# Side-chain replacements in a minibinder for a CPCC domain protein

The starting design is an 88-residue minibinder whose two helices lie against a cysteine-rich CPCC domain-containing protein from Micromonosporaceae.

Target sequence: MPIGECHGRLASVIEQSLDCCPCCAYRTGCTTCPVCFWTDDGQRDADAGAVAGGPNGDISLSDAQLNFAIYGASHPRYVDVVRPPRSDELP

Starting binder: NALREFFERERKAQQESLMRHVRSLRRRVRVLEERERELERESGGGGEPSPAARRVRAQIEAIKSKMRKVIARYRRILRLLNRLIAAQ

Predicted complex (target, then binder):
Amino acid sequence: MPIGECHGRLASVIEQSLDCCPCCAYRTGCTTCPVCFWTDDGQRDADAGAVAGGPNGDISLSDAQLNFAIYGASHPRYVDVVRPPRSDELP
Amino acid sequence: NALREFFERERKAQQESLMRHVRSLRRRVRVLEERERELERESGGGGEPSPAARRVRAQIEAIKSKMRKVIARYRRILRLLNRLIAAQ
């Protein structure tokens, strides 16, 4: 279960909630977003400056949003593992 | 619903404006990052960054600070528009 549970059953449950990734804003609905590689730790824009210290390490949501804008991933180290959003993931 | 359609069009316009603004700043960051790598190679790639590389890094950080503010502003606007659309 490495990068976000996006296969059939789990992806269907997340898709029904229509949750947008807090980093890239695409409707990926995964624990770890396949488009930007941010792992949902509960941070949202209101506390985006905090460093939670969990699966995203020392990267705050604000840092990830900036990195996505510059590099196309939540951190430069992920630029080769992310993919563009699919049409059904657009907001 | 005409009001929903209006807010949806406005949301799209704000997203496009954000992308244009960010695109310009991103290009500047990428150019400066290449310059920084070039300066690091000239100093042998070891140890401490050269004074010139440090000045380039400072320019990069200033642009990133501006980008962070731009992104935050547009996300507040987009969040408001999403709430307005949902209320329709």

Both binder helices meet a target helix that presents Leu66, Ala69, Ile70 and Tyr71. Farther along, the binder's Arg75 and Arg79 form salt bridges with Asp45 in a target loop.

All structures and outcomes here are computed predictions, not measurements. Each step makes one replacement in the reference, the best binder so far. Residues belong to the binder unless assigned to the target.

## Step 1: Gln15 to Tyr

Gln15, in the first helix, has no steady target contact. Does tyrosine leave predicted binding intact?

Result: Yes, and it improves it, giving a new reference. Tyr15 hydrogen-bonds to target Tyr26 and rests against target Tyr26 and Pro91. The binder shifts and Arg75 loses its salt bridge, but the ring's new foothold probably outweighs that.

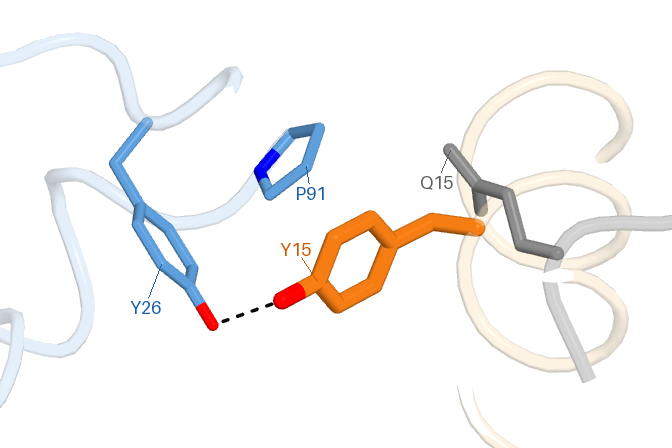
Gln15 (gray) to Tyr (orange), with target Tyr26 and Pro91 (blue). The close-ups each come from a single predicted structure, whose polar contacts are dashed; the description keeps to bonds found in a majority of the models.

## Step 2: Lys64 to Met

Lys64, in the second helix, lies against target Leu66 and Ile70. Where does the methionine variant stand in predicted binding?

Result: Far behind the reference. The binder can no longer be placed reliably, leaving no contacts to explain why.

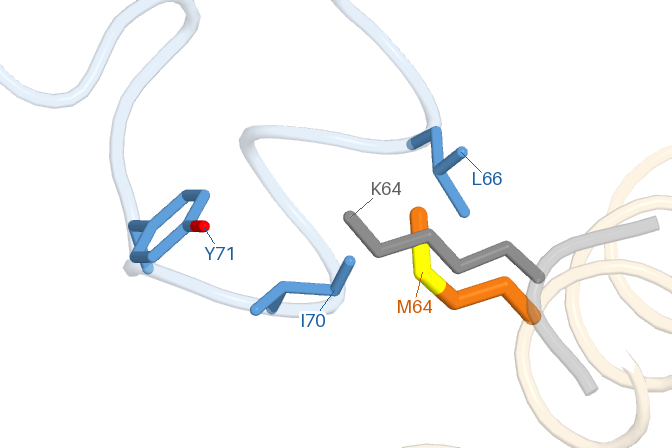
Lys64 to Met, with target Leu66, Ile70 and Tyr71.

## Step 3: Lys12 to Arg

Lys12, in the first helix, only grazes target Pro91. Is predicted binding preserved, improved or reduced with arginine?

Result: Improved, and Arg12 joins the reference. It meets target Leu90 and hydrogen-bonds to the backbone of target Pro91, though these contacts need not be the cause of the gain.

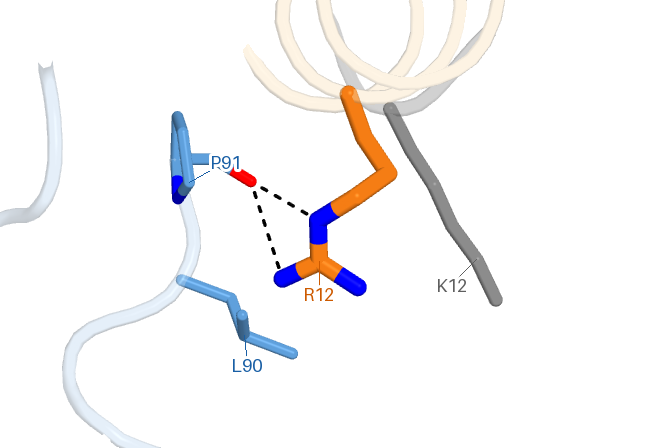
Lys12 to Arg, with target Leu90 and Pro91.

## Step 4: Met67 to Trp

Met67, in the second helix, nestles among target Leu66, Ala69 and Ile70. Is the tryptophan variant predicted to outperform the reference?

Result: No, it underperforms badly. Trp67 merely brushes target Leu66, and Arg68 and Ile71 lose packing too. The rigid rings are probably too bulky for a space that suits flexible methionine.

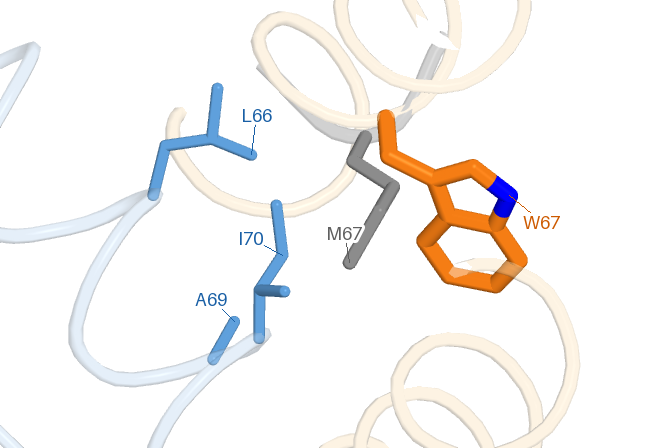
Met67 to Trp, with target Leu66, Ala69 and Ile70.

## Step 5: Lys64 to Phe

Consider phenylalanine where Lys64 meets target Leu66 and Ile70. Does it raise, lower or preserve modelled binding?

Result: Lowers it. Phe64 keeps both partners, but Val29, Arg30 and Glu33 lose contacts with target Ile70 and Tyr71. The ring may disturb the seating of the neighboring binder helix.

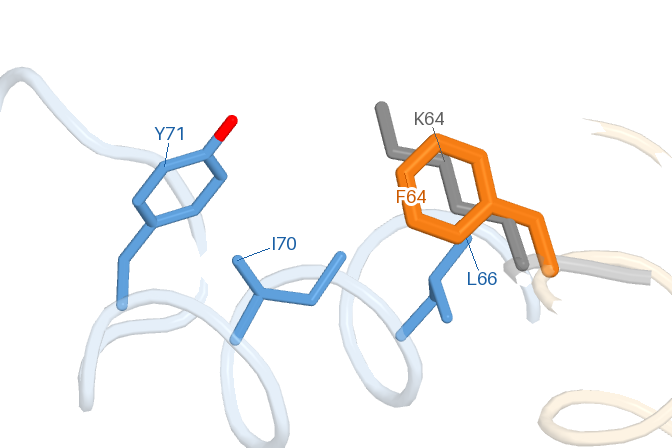
Lys64 to Phe, with target Leu66, Ile70 and Tyr71.

## Step 6: Ile71 to Val

Ile71, in the second helix, rests on target Gln65. Is predicted binding better, worse or the same with valine?

Result: Much worse. Val71 hardly reaches target Gln65 and Ala69, while Lys64 and Met67 lose hold of target Leu66. Isoleucine's extra carbon apparently helps seat this helix.

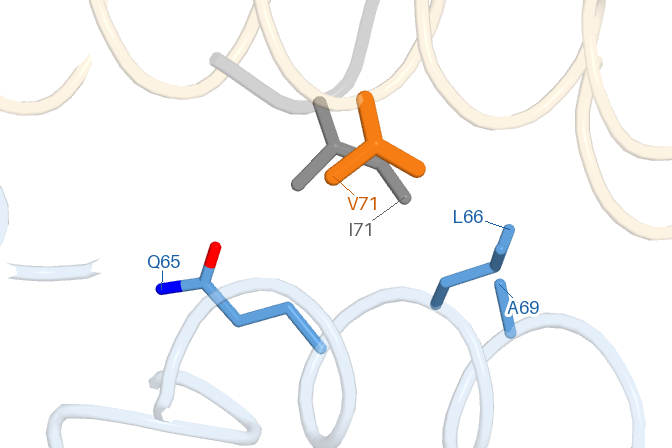
Ile71 to Val, with target Gln65, Leu66 and Ala69.

## Step 7: Leu18 to Tyr

Leu18, in the first helix, makes no lasting target contact. Does tyrosine leave computed binding intact?

Result: Yes, and it improves it, so Tyr18 is carried forward. It has no steady contact either, suggesting an indirect effect. Arg26 gains a hydrogen bond to the backbone of target Ala69, and Arg75 trades other loop contacts for its salt bridge with target Asp45.

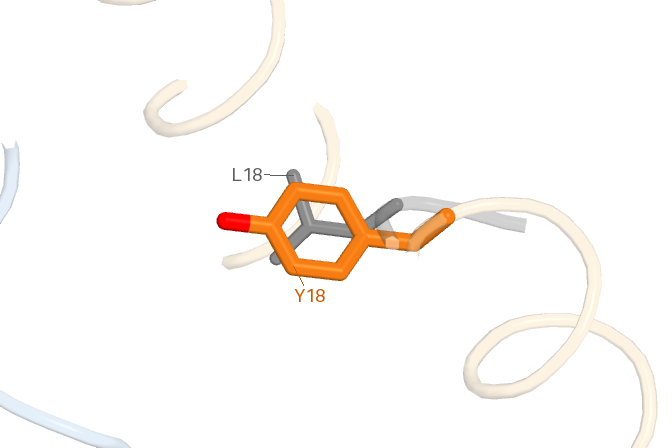
Leu18 to Tyr, with no target residue close enough to draw.

## Step 8: Glu33 to Arg

Glu33, in the first helix, hydrogen-bonds to target Tyr71. Where does this charge reversal leave predicted binding?

Result: Level with the reference, which stays unchanged after any tie. Arg33 only skims target Tyr71, so the hydrogen bond seems dispensable.

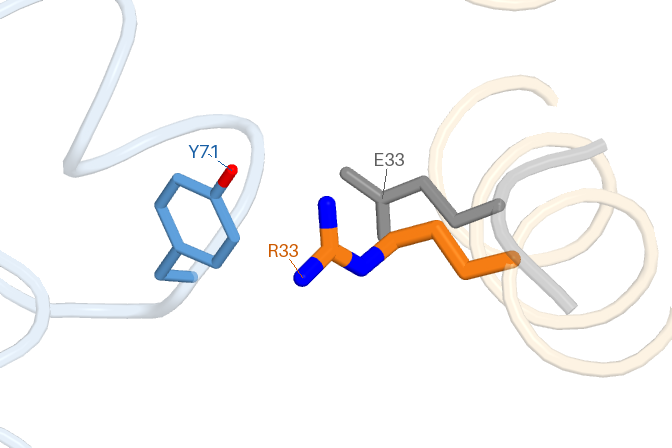
Glu33 to Arg, with target Tyr71.

## Step 9: Arg12 to Leu

Arg12 touches target Leu90 and the backbone of target Pro91. Is modelled binding preserved, improved or reduced with leucine?

Result: Preserved. Leu12 loses both contacts, while Leu78 settles against target Pro91, perhaps compensating. Arginine's contacts alone therefore do not explain its advantage over lysine.

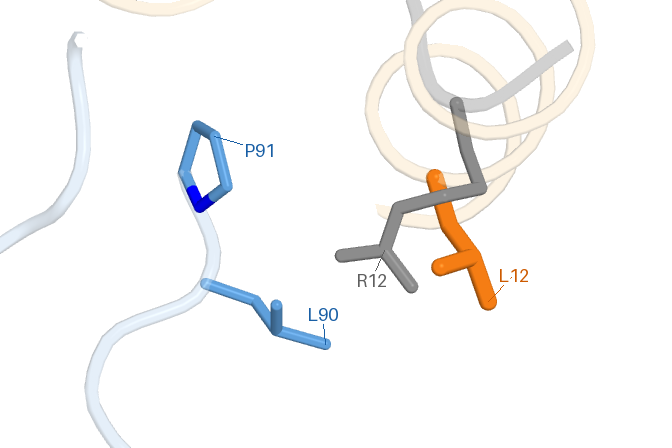
Arg12 to Leu, with target Leu90 and Pro91.

## Step 10: Ile71 to Tyr

Ile71 now sits against target Gln65 and Leu66. Does the tyrosine variant outperform the reference in predicted binding?

Result: No, it falls far short, and no dependable binding arrangement emerges. Since smaller valine also fares poorly, this site probably needs a close match in size and shape.

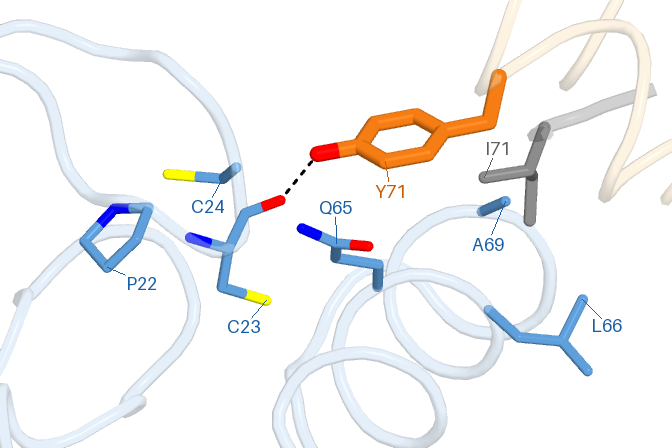
Ile71 to Tyr, with target residues including Gln65, Leu66 and Ala69.

## Step 11: Arg79 to Gln

Consider glutamine for Arg79, in the second helix, which forms a salt bridge with target Asp45. Does it raise, lower or preserve predicted binding?

Result: Preserves it. Neutral Gln79 hydrogen-bonds to the same aspartate, suggesting the positive charge is optional.

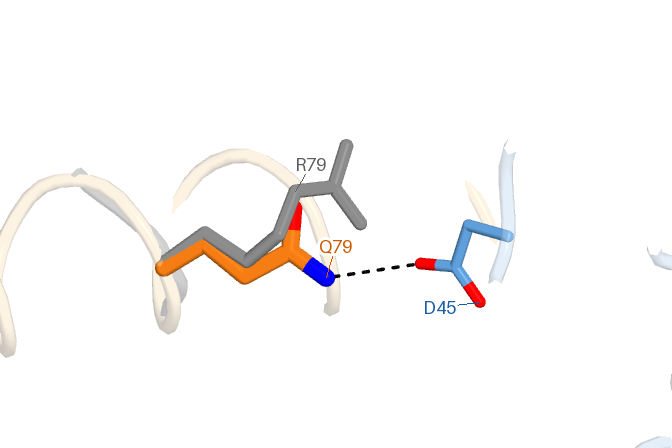
Arg79 to Gln, with target Asp45.

## Step 12: Arg79 to Tyr

Tyrosine now replaces Arg79, the partner of target Asp45. Is computed binding better, worse or the same?

Result: The same. Tyr79 finds no steady partner, so even a hydrogen bond appears unnecessary here.

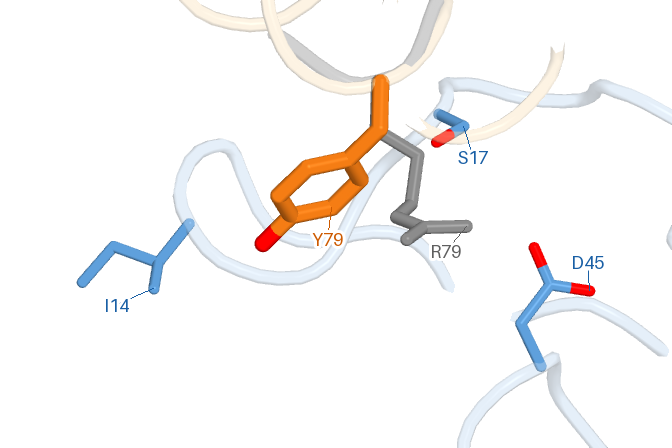
Arg79 to Tyr, with target Ile14, Ser17 and Asp45.

## Step 13: Glu33 to Ile

Glu33 offers target Tyr71 a hydrogen bond. Does nonpolar isoleucine leave predicted binding intact?

Result: Yes, essentially untouched. Ile33 makes only glancing contact with target Ile70 and Tyr71, again suggesting that this position contributes little.

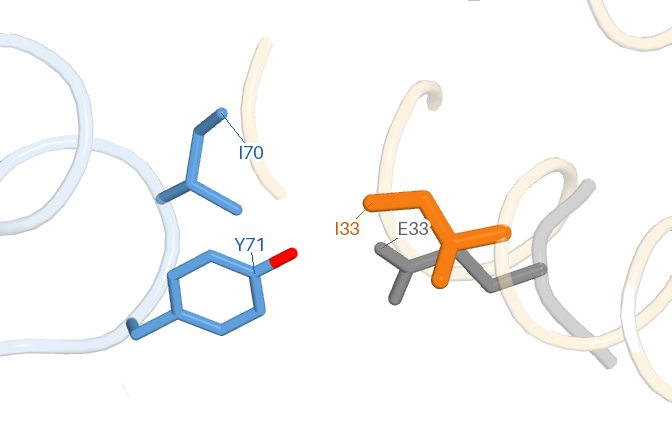
Glu33 to Ile, with target Ile70 and Tyr71.

## Step 14: Arg30 to Thr

Arg30, in the first helix, hydrogen-bonds to the backbone of target Ile70 and leans on target Tyr71. Where does the threonine variant stand in modelled binding?

Result: Level with the reference. The shorter Thr30 keeps neither contact, implying that neither matters much.

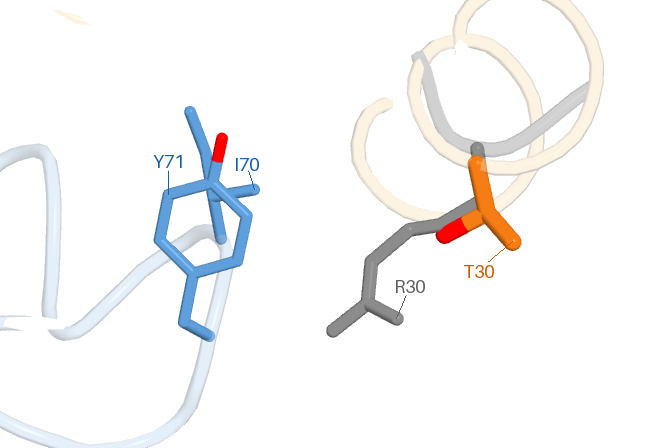
Arg30 to Thr, with target Ile70 and Tyr71.

## Step 15: Arg75 to Met

Arg75, in the second helix, pairs with target Asp45, touches target Gln65 and hydrogen-bonds to the backbone of target Pro22. Is predicted binding preserved, improved or reduced with methionine?

Result: Preserved. Met75 lies against target Ala25 and Gln65, and Leu78 also reaches that alanine. New packing may offset the lost polar bonds.

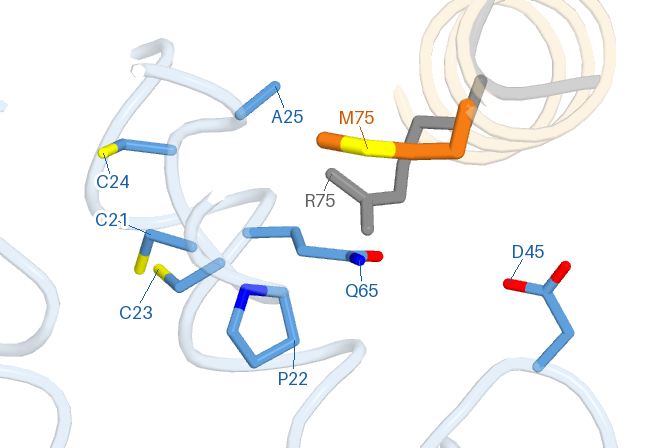
Arg75 to Met, with target residues including Pro22, Ala25, Asp45 and Gln65.

## Step 16: Arg26 to Trp

Arg26, in the first helix, hydrogen-bonds to the backbone of target Ala69 and lies along target Ile70. Is the tryptophan variant expected to outperform the reference?

Result: No, it underperforms by a wide margin. Trp26 still touches target Ile70 and bonds to its backbone instead, but Val22, Arg30 and Glu33 lose contacts. Its bulk probably unsettles the first helix.

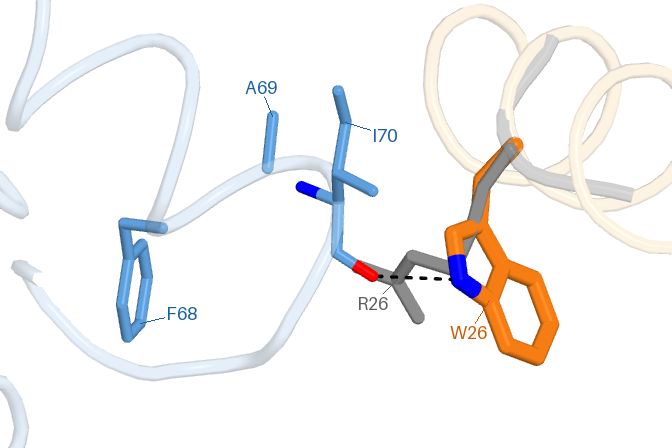
Arg26 to Trp, with target Phe68, Ala69 and Ile70.

## Step 17: Arg12 to Glu

Consider glutamate where Arg12 meets target Leu90 and Pro91. Does it raise, lower or preserve computed binding?

Result: Preserves it. As with leucine, both contacts fade and Leu78 reaches target Pro91. Positive charge seems inessential here.

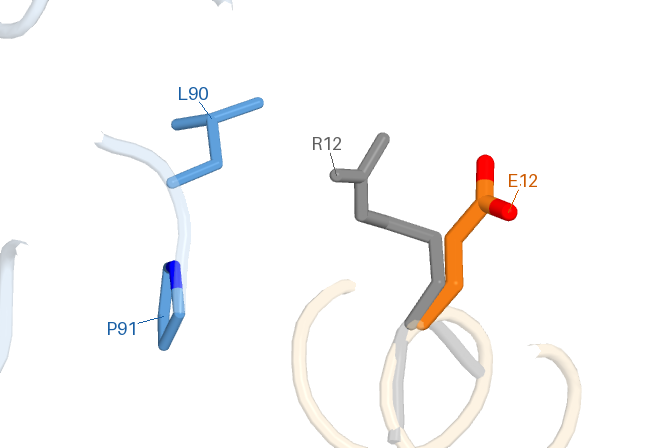
Arg12 to Glu, with target Leu90 and Pro91.

## Step 18: Arg30 to Glu

Arg30 contacts target Ile70 and Tyr71. Is predicted binding better, worse or the same with glutamate?

Result: The same. Like threonine, Glu30 makes no steady contact, which fits a tolerant position at the interface's edge.

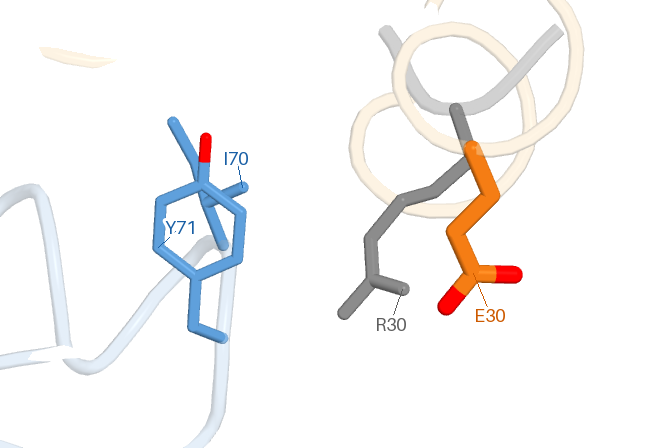
Arg30 to Glu, with target Ile70 and Tyr71.

## Step 19: Lys64 to Ala

Lys64 stretches across target Leu66 and Ile70. Does alanine leave predicted binding intact?

Result: Yes, essentially untouched. Ala64 scarcely reaches either residue, so lysine's charge and packing both look dispensable. Methionine and phenylalanine may instead suffer from the hydrophobic bulk they introduce.

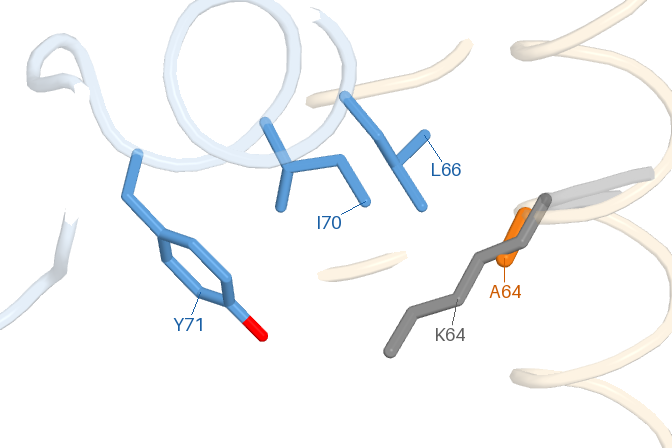
Lys64 to Ala, with target Leu66, Ile70 and Tyr71.

## What this target wants from a binder

The best design combines Gln15 to Tyr, Lys12 to Arg and Leu18 to Tyr. Its interface is confidently modelled, and its predicted binding is far better than the starting design's.

Final binder: NALREFFERERRAQYESYMRHVRSLRRRVRVLEERERELERESGGGGEPSPAARRVRAQIEAIKSKMRKVIARYRRILRLLNRLIAAQ

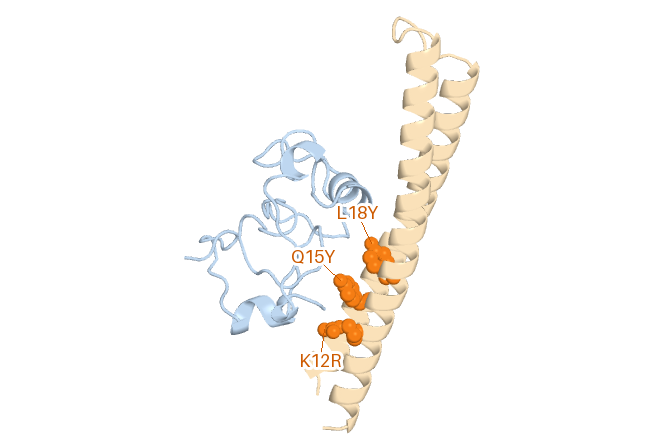
The final complex, with the target pale blue, the binder pale orange and the replaced side chains as orange spheres.

The predictions favor a close fit around the target helix from Gln65 to Ile70. On the binder, that means flexible methionine at 67, isoleucine at 71, and a slender arginine at 26 that both packs and hydrogen-bonds. They also favor Tyr15 as a second anchor against target Tyr26, Leu90 and Pro91, with Tyr18 apparently helping indirectly.

Binder positions 30, 33, 75 and 79 each tolerate the replacements tried, despite losing hydrogen bonds or salt bridges. At 12, arginine is favored over lysine, but leucine and glutamate match it.

The predictions argue against tryptophan at 26 or 67, methionine or phenylalanine at 64, and valine or tyrosine at 71. On this hydrophobic patch, shape appears to matter more than added nonpolar surface.